Client: The target is Hypoxic response protein 1: MKVRDVMSEEVECVRPDTPILEAAKIMQKSDVGSVPVCDNKRLLGIVTDRDIVVRGIASHGNPMSLNAGQVMSTDVVTVAPDTDVHQASALMSDHQVRRLPVVERGEICGMLALGDLAVERVHVNEAGEALSDISHGIQH

The starting minibinder is: SRRERLERELAEQKARGRRLLAKMRRLARILVAMGDATATPEDMRDLQGVFEAGEESEKAIARIRELKRELRALQ

Co-folded model of the target and the binder:
């Protein structure tokens, strides 16, 4: 089973100059803790609720004055659409992240969430292991 | 033993990280309420707690990484 078989293909990206409030609206609407930051389809980084807390609010005092580019993480773990789902699950556990951007030829083409793996893999032990590690201490 | 102490602390830091993550998940709702000018004094107190959780989360993640490295070195 490949990442492309279980990933979400509709990716709601923000731009580096997108205000943090707009990223927060996407997070609330989609019930997610992270939003990819892109230039067209090129992945530049990812903004997490944790990034906003740590880098934006605690450091600068006014999150409403910040843009996604100012708070995003640029050292982003990604997967390819042809990546095996077991490998993707291991990457989530190793990096303590709940979502991975799916990138092909330099362009984001999807998002893989841990929940997508759990739904598709009721019969597979690796999703259970990733959920155990991720539920106990994941930041991203 | 050293291994047992490291494993015990690793479990404690993972549990701490889960509690901190739960607090930080409140951020998006609070920011939207601030943008809509509907944030309450309770929301502003919660935001302060979110700030504190963020600082502690950095420490917990760093410590978890250190503990994992030390445990690998003992194998």
């Amino acid at each position: 089973m490949k990442v492309r078989d279980v990933m979400s293909e509709e990716v709601e990206c923000v731009r580096p100059d997108t205000p943090i409030l707009e990223a927060a609206k996407i997070m609330q609407k989609s019930d997610v803790g992270s939003v990819p930051v892109c230039d067209n389809k090129r992945l530049l980084g990812i903004v997490t609720d944790r990034d906003i807390v740590v880098r934006g609010i605690a450091s600068h005092g006014n999150p409403m004055s910040l843009n996604a580019g100012q708070v995003m993480s640029t050292d982003v773990v990604t997967v390819a659409p042809d990546t095996d789902v077991h490998q993707a699950s291991a990457l989530m556990s190793d990096h303590q992240v709940r979502r991975l951007p799916v990138v092909e030829r330099g362009e984001i083409c999807g998002m893989l969430a841990l929940g997508d793996l759990a739904v598709e893999r009721v019969h597979v032990n690796e999703a259970g292991e990733a959920l155990s590690d991720i539920s106990h201490g994941i930041q991203h | 033993s050293r291994r047992e102490r490291l494993e015990r602390e690793l479990a404690e830091q993972k549990a701490r990280g889960r509690r901190l993550l739960a607090k930080m998940r409140r951020l998006a709702r609070i920011l939207v309420a601030m943008g809509d000018a509907t944030a309450t004094p309770e929301d502003m107190r919660d935001l302060q707690g979110v700030f504190e959780a963020g600082e502690e989360s950095e420490k917990a993640i760093a410590r978890i990484r250190e503990l994992k490295r030390e445990l690998r070195a003992l194998q």

Consultant: Every structure and effect here is computed, not measured, and rests on a model's assessment of the predicted interface.

Client: What does R18->Q + L21->Q do? Binder R18 lies against target H136, while L21 has no steady partner.

Consultant: Predicted affinity increases, making this design the reference, the one to build on and compare against. Q18 only grazes H136, but Q21 hydrogen-bonds to target D49. An amide probably suits that carboxylate better than leucine does, though neither change is isolated.

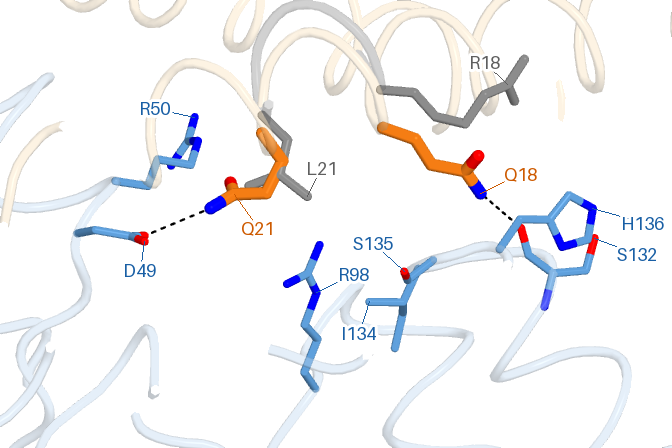
R18->Q + L21->Q near target D49 and H136, with old side chains gray, new ones orange and target residues blue. These views use one predicted model apiece and draw its polar contacts as dashes; some don't hold up in repeat predictions, and the text doesn't count them.

Client: And V32->I + E58->S? V32 touches target A24, K25 and Q28; E58 forms a salt bridge with target R50 and touches V54.

Consultant: The pair is predicted to impair binding and is dropped. I32 loses A24, and S58 offers just a hydrogen bond to R50. Either the poorer fit or the lost bridge could be responsible.

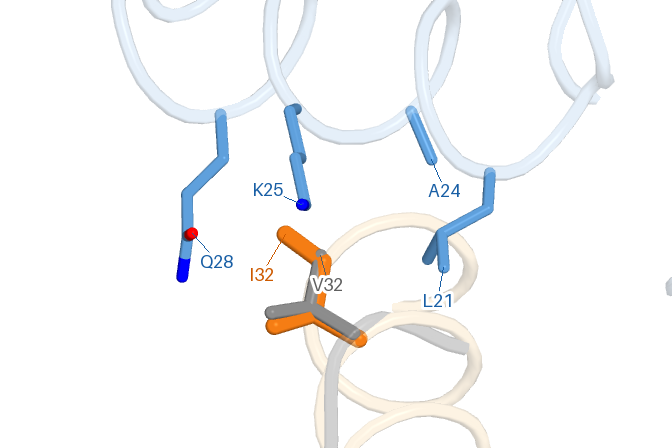
V32->I beside target A24, K25 and Q28.

Client: What about Q18->R + Q21->L + A28->S + E58->R? On the target, Q18 grazes H136, Q21 bonds to D49, A28 nestles against A24, M27 and Q28, and E58 pairs with R50.

Consultant: Predicted affinity decreases sharply, so the reference stays. The binder sits differently, with L21 on target N125 and E126, and S28 on target A118. Losing the D49 bond and pointing arginine at R50 may disfavor the original site.

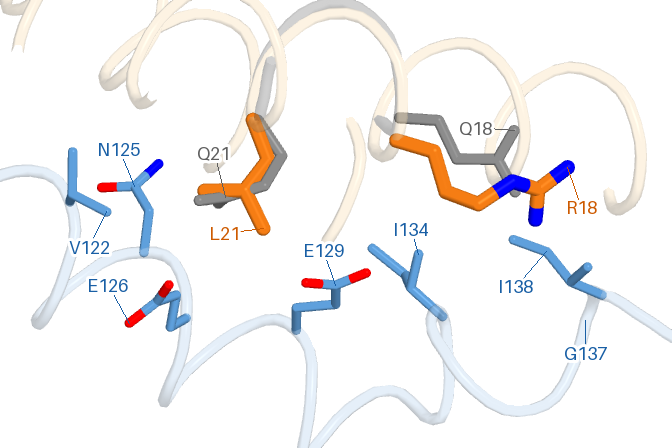
Q21->L + Q18->R near target N125, E126 and E129, with the old binder laid onto the new pose.

Client: How does V32->I + G35->A fare? V32 contacts target A24, K25 and Q28, and G35 skims target L21 and M64.

Consultant: Predicted affinity decreases, and neither is kept. A35 reaches target L21, but binder I32 and L31 both lose target A24. Both isoleucine designs lose A24, suggesting that the extra methyl group fits poorly.

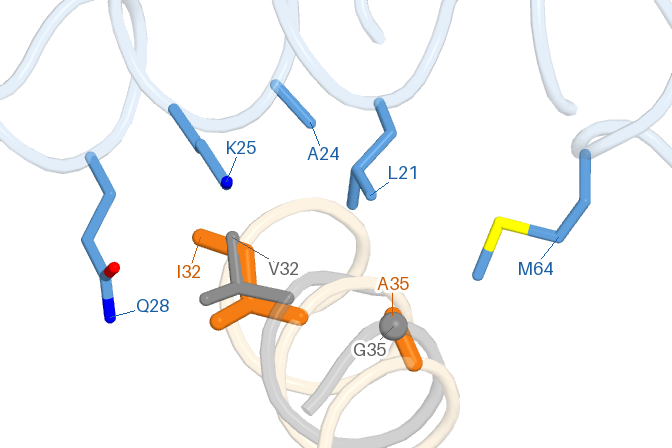
V32->I + G35->A near target L21, A24 and K25.

Client: Take L27->M + F51->W. L27 rests on target D49, I52 and V53, and F51 on target I57.

Consultant: This is predicted to impair binding, leaving the reference in place. M27 and W51 keep the same partners, so the contacts don't explain the loss.

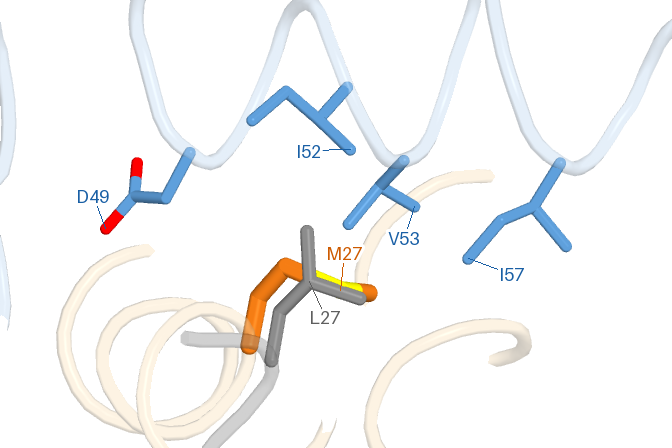
L27->M among target D49, I52 and V53.

Client: What of K14->N + R29->N + F51->V + K68->L? K14 has no steady partner. On the target, R29 brushes Q28, F51 covers I57, and K68 skims S93 and Q96.

Consultant: Predicted affinity decreases greatly, and the design is discarded. The model cannot place the binder reliably, so the cause is unclear; removing positive charges or shrinking the side chain over I57 might contribute.

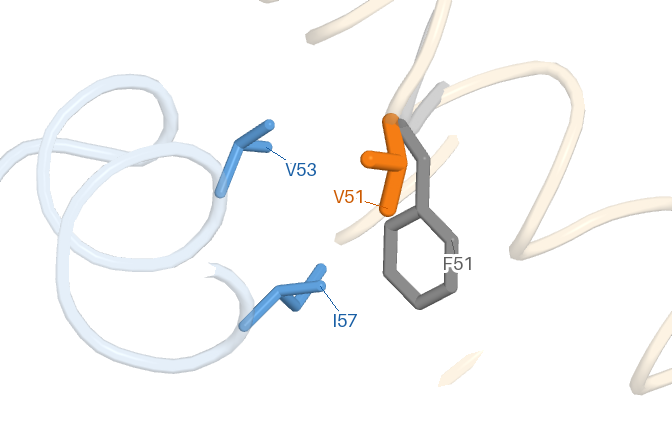
F51->V near target V53 and I57, laid onto the reference pose.

Client: And Q21->F + R29->F + F51->Y + I61->T? Their target partners are D49, Q28 (faintly), I57 and R50, respectively.

Consultant: These are predicted to impair binding severely, and none is retained. No dependable arrangement emerges. Phenylalanine cannot replace the hydrogen bond to D49, which is one possible cause.

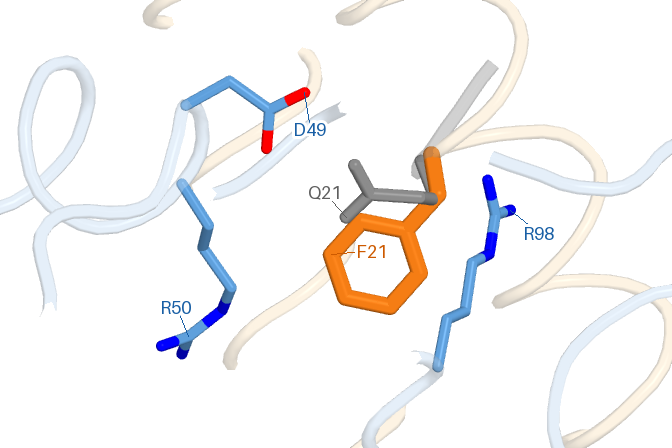
Q21->F near target D49, R50 and R98, laid onto the reference pose.

Client: What happens with K14->T + F51->L? K14 lacks a steady contact, and F51 lies on target I57.

Consultant: Predicted affinity is about unchanged, so the reference stands. T14 meets target H136, and L51 still covers I57. Position 51 apparently needs no aromatic ring.

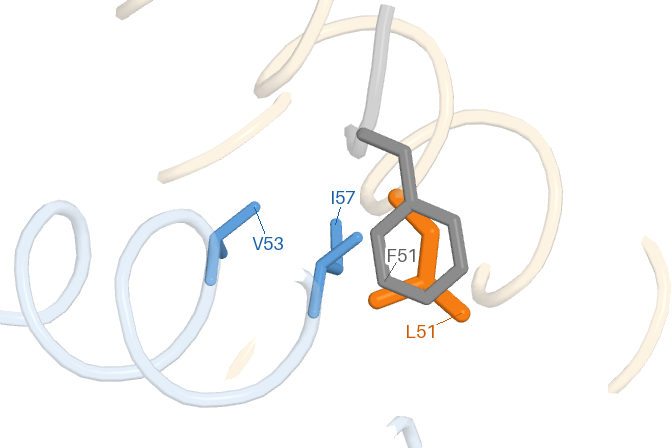
F51->L beside target V53 and I57.

Client: Consider Q18->D + F51->T + E58->S + L71->I. On the target, Q18 grazes H136, F51 covers I57, and E58 engages R50 and V54. L71 has no steady partner.

Consultant: Together they are predicted to improve binding, and this becomes the reference. D18 forms a salt bridge with target R98, and S58 hydrogen-bonds to R50. T51 only skims target V53 and I57, binder V50 loses V53, and I71 stays free. The new charge pair plausibly outweighs the lost packing, though its share isn't isolated.

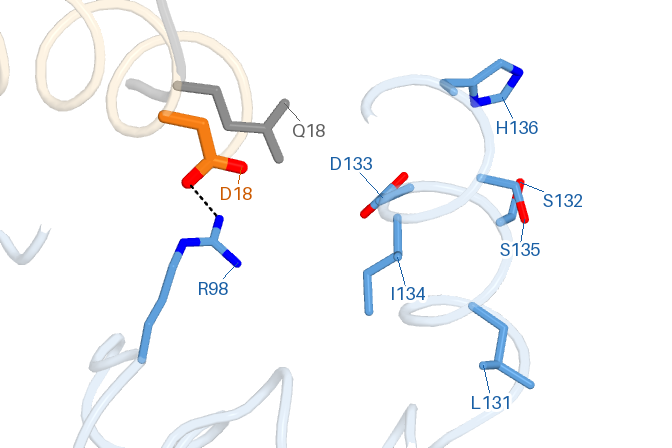
Q18->D near target R98 and H136.

Client: How about K14->E + K59->R? K14 now leans on target Q96, while K59 has no steady contact.

Consultant: Predicted affinity increases, and both changes enter the reference. Neither new residue holds the target steadily. Instead, binder R25 gains a salt bridge to target D49, and A28 leaves target A24 for D49 and I52, which binder L27 releases. The effect seems indirect, perhaps through altered charge.

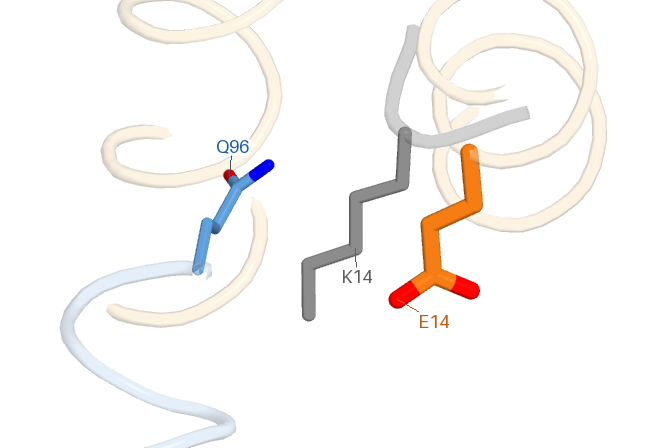
K14->E near target Q96.

Client: What follows from M34->I + V50->M + I61->Y + R65->Q? On the target, M34 grazes M64, V50 touches I57 and A58, I61 lies on R50, and R65 hydrogen-bonds to the H95 backbone.

Consultant: Predicted affinity decreases steeply, so the reference holds. M50 moves to target V53, Y61 and Q65 turn to target Q96, and I34 still grazes M64. Binder A28 loses target D49 and I52. Added bulk at 50 and 61 may unseat the helices.

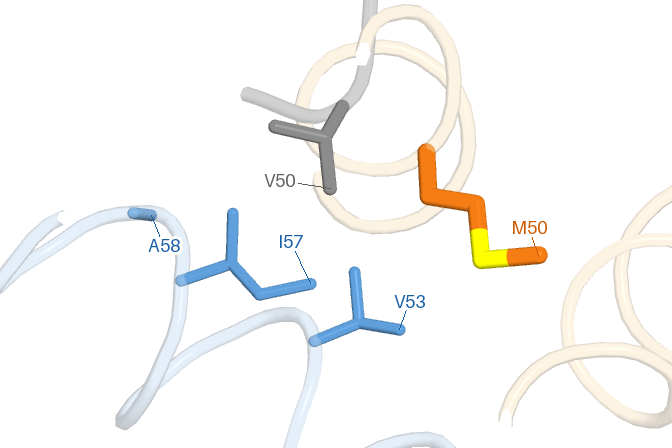
V50->M near target V53, I57 and A58.

Client: And L27->E + R65->H? L27 sits on target V53, and R65 bonds to the backbone of target H95.

Consultant: The pair is predicted to impair binding greatly and is set aside. The binder's placement becomes uncertain. Glutamate probably suits a nonpolar patch near target D49 poorly, and histidine may be too short for the backbone bond.

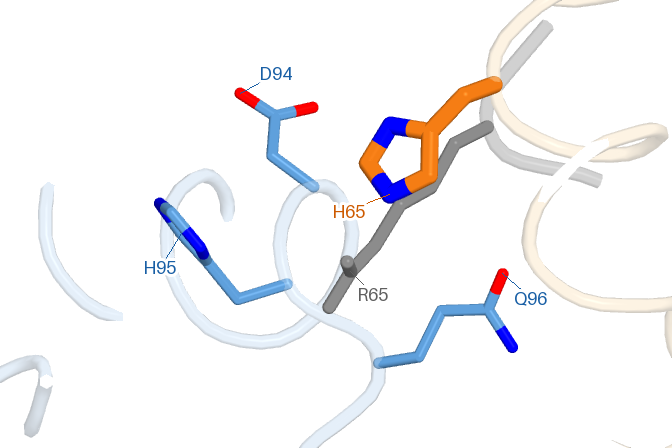
R65->H near target D94, H95 and Q96, laid onto the reference pose.

Client: What about R19->E + V50->F + T51->F + S57->F? R19 has no steady partner. On the target, V50 touches I57 and A58, T51 grazes A58, and S57 hydrogen-bonds to R50.

Consultant: A large decrease in predicted affinity rules this out. There is no trustworthy complex to inspect, but the rings could crowd the interface, and F57 lacks the hydroxyl that bonded to R50.

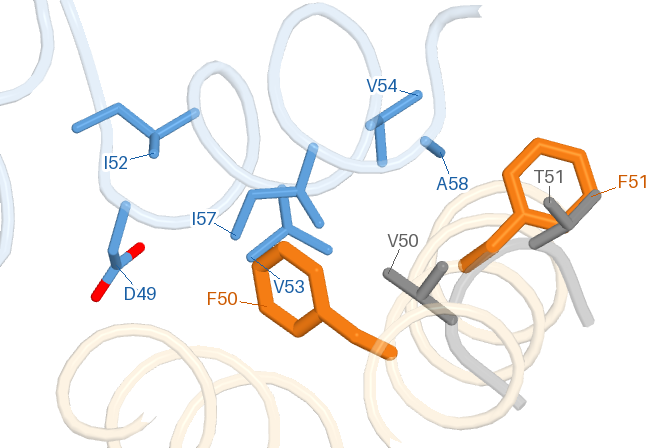
T51->F + V50->F near target V53, I57 and A58, laid onto the reference pose.

Client: Take V50->W + I64->Q. V50 contacts target I57 and A58, and I64 rests on target Q96.

Consultant: Predicted affinity decreases sharply, and both are dropped. The model finds no convincing placement. Tryptophan may be too large for valine's space, while glutamine gives up nonpolar packing.

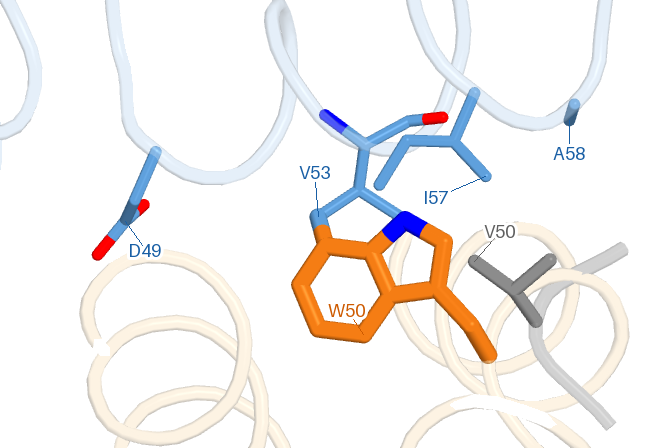
V50->W near target V53, I57 and A58.

Client: How does T51->M + K68->N compare? T51 skims target A58, and K68 hydrogen-bonds to the side chain and backbone of target S93.

Consultant: It is predicted to impair binding, so the reference remains. The binder shifts: M51 reaches target I57, M24 loses target V53, and N68 merely brushes target S93 and D94. Asparagine probably lacks lysine's reach.

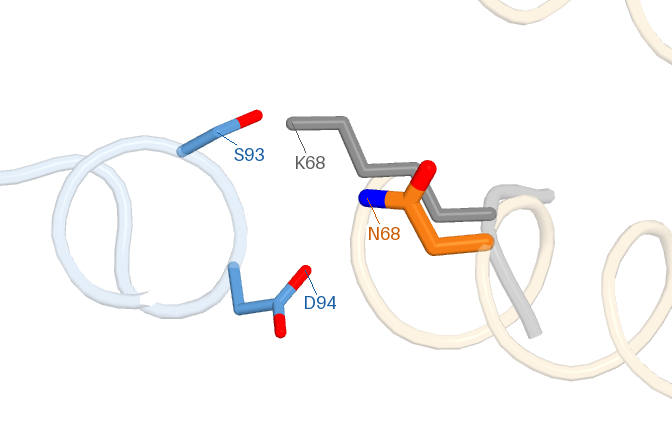
K68->N beside target S93 and D94.

Client: And D18->R + Q21->L + S57->L + S58->R? D18 pairs with target R98, Q21 bonds to target D49, and both serines bond to target R50.

Consultant: Predicted affinity decreases greatly, and nothing carries forward. The binder relocates, putting R18 on target I138 and L57 on target N125. Arginines facing R98 and R50 would likely be repelled, and leucine side chains cannot hydrogen-bond.

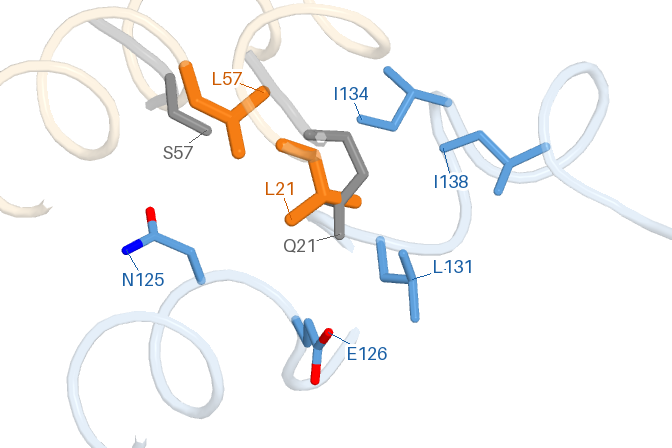
Q21->L + S57->L near target N125, E126 and I138, with the old binder laid onto the new pose.

Client: What does Q21->L + S58->Q do? The old residues hydrogen-bond to target D49 and R50, respectively.

Consultant: This is predicted to impair binding severely and isn't adopted. The binder has no reliable position. Every design replacing Q21 fares badly, which suggests its D49 bond matters, although other changes always come along.

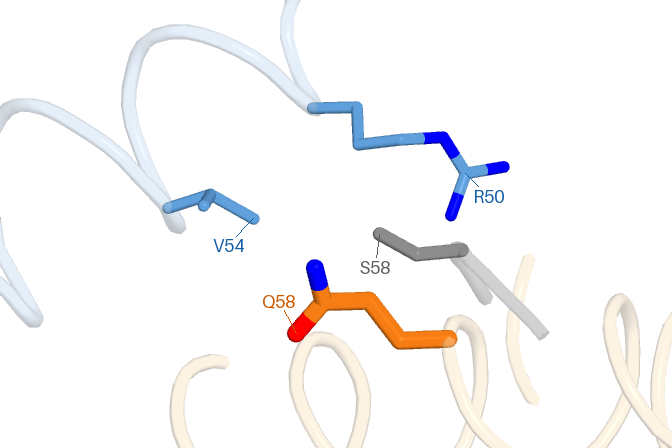
S58->Q near target R50 and V54.

Client: What about V50->F + S58->M? V50 lies against target I57 and A58, and S58 bonds to target R50.

Consultant: Predicted affinity decreases steeply, and the reference stays. F50 moves to target V53, while M58 lies on target R50 and V54 without the hydrogen bond. Binder R25 loses its bridge to target D49, and A28 loses target D49 and I52. The larger side chains probably reseat the binder.

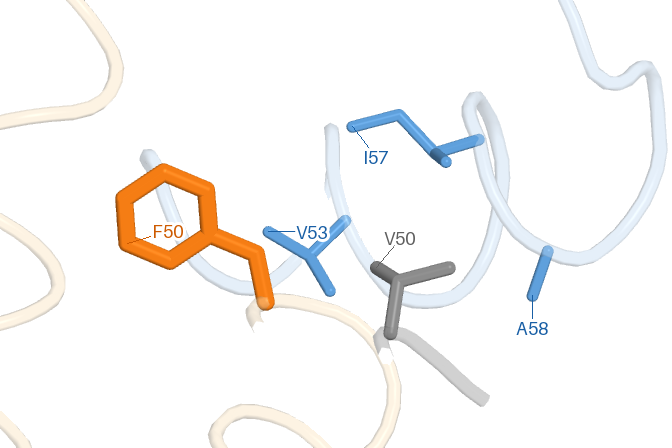
V50->F near target V53, I57 and A58.

Client: Which design is best overall?

Consultant: The reference carrying K14->E + R18->D + L21->Q + F51->T + E58->S + K59->R + L71->I has a confidently modelled interface and far higher predicted affinity than the start: SRRERLERELAEQEARGDRLQAKMRRLARILVAMGDATATPEDMRDLQGVTEAGEESSRAIARIRELKREIRALQ

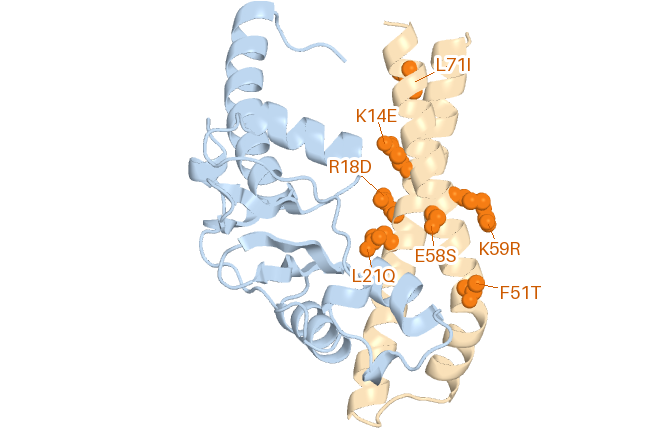
The final complex, with the target pale blue, the binder pale orange and side chains differing from the start as orange spheres.

Client: What does this target want from a binder?

Consultant: The predictions favor matched polar partners around a compact nonpolar patch. On the binder's first helix, that means acidic D18 for target R98, and the Q21 amide and basic R25 for target D49. R29 and D36 pair with target D31 and K25. Nonpolar M24, L27 and A28 cover the area around target I52 and V53, while L31 and V32 cover target L21 and A24.

On the second helix, they favor modestly sized V50 against target I57 and A58, and small hydroxyls at 57 and 58, alongside nonpolar I61, for target R50. Long, basic R65, K68 and R72 reach target H95, S93 and D94.

Because changes come in groups, single-position lessons are inferences. Still, the predictions argue against bulk at binder position 50, isoleucine at 32, an acid at 27, nonpolar residues at 21 or 57, shorter side chains at 65 or 68, and positive charges facing target R50 or R98.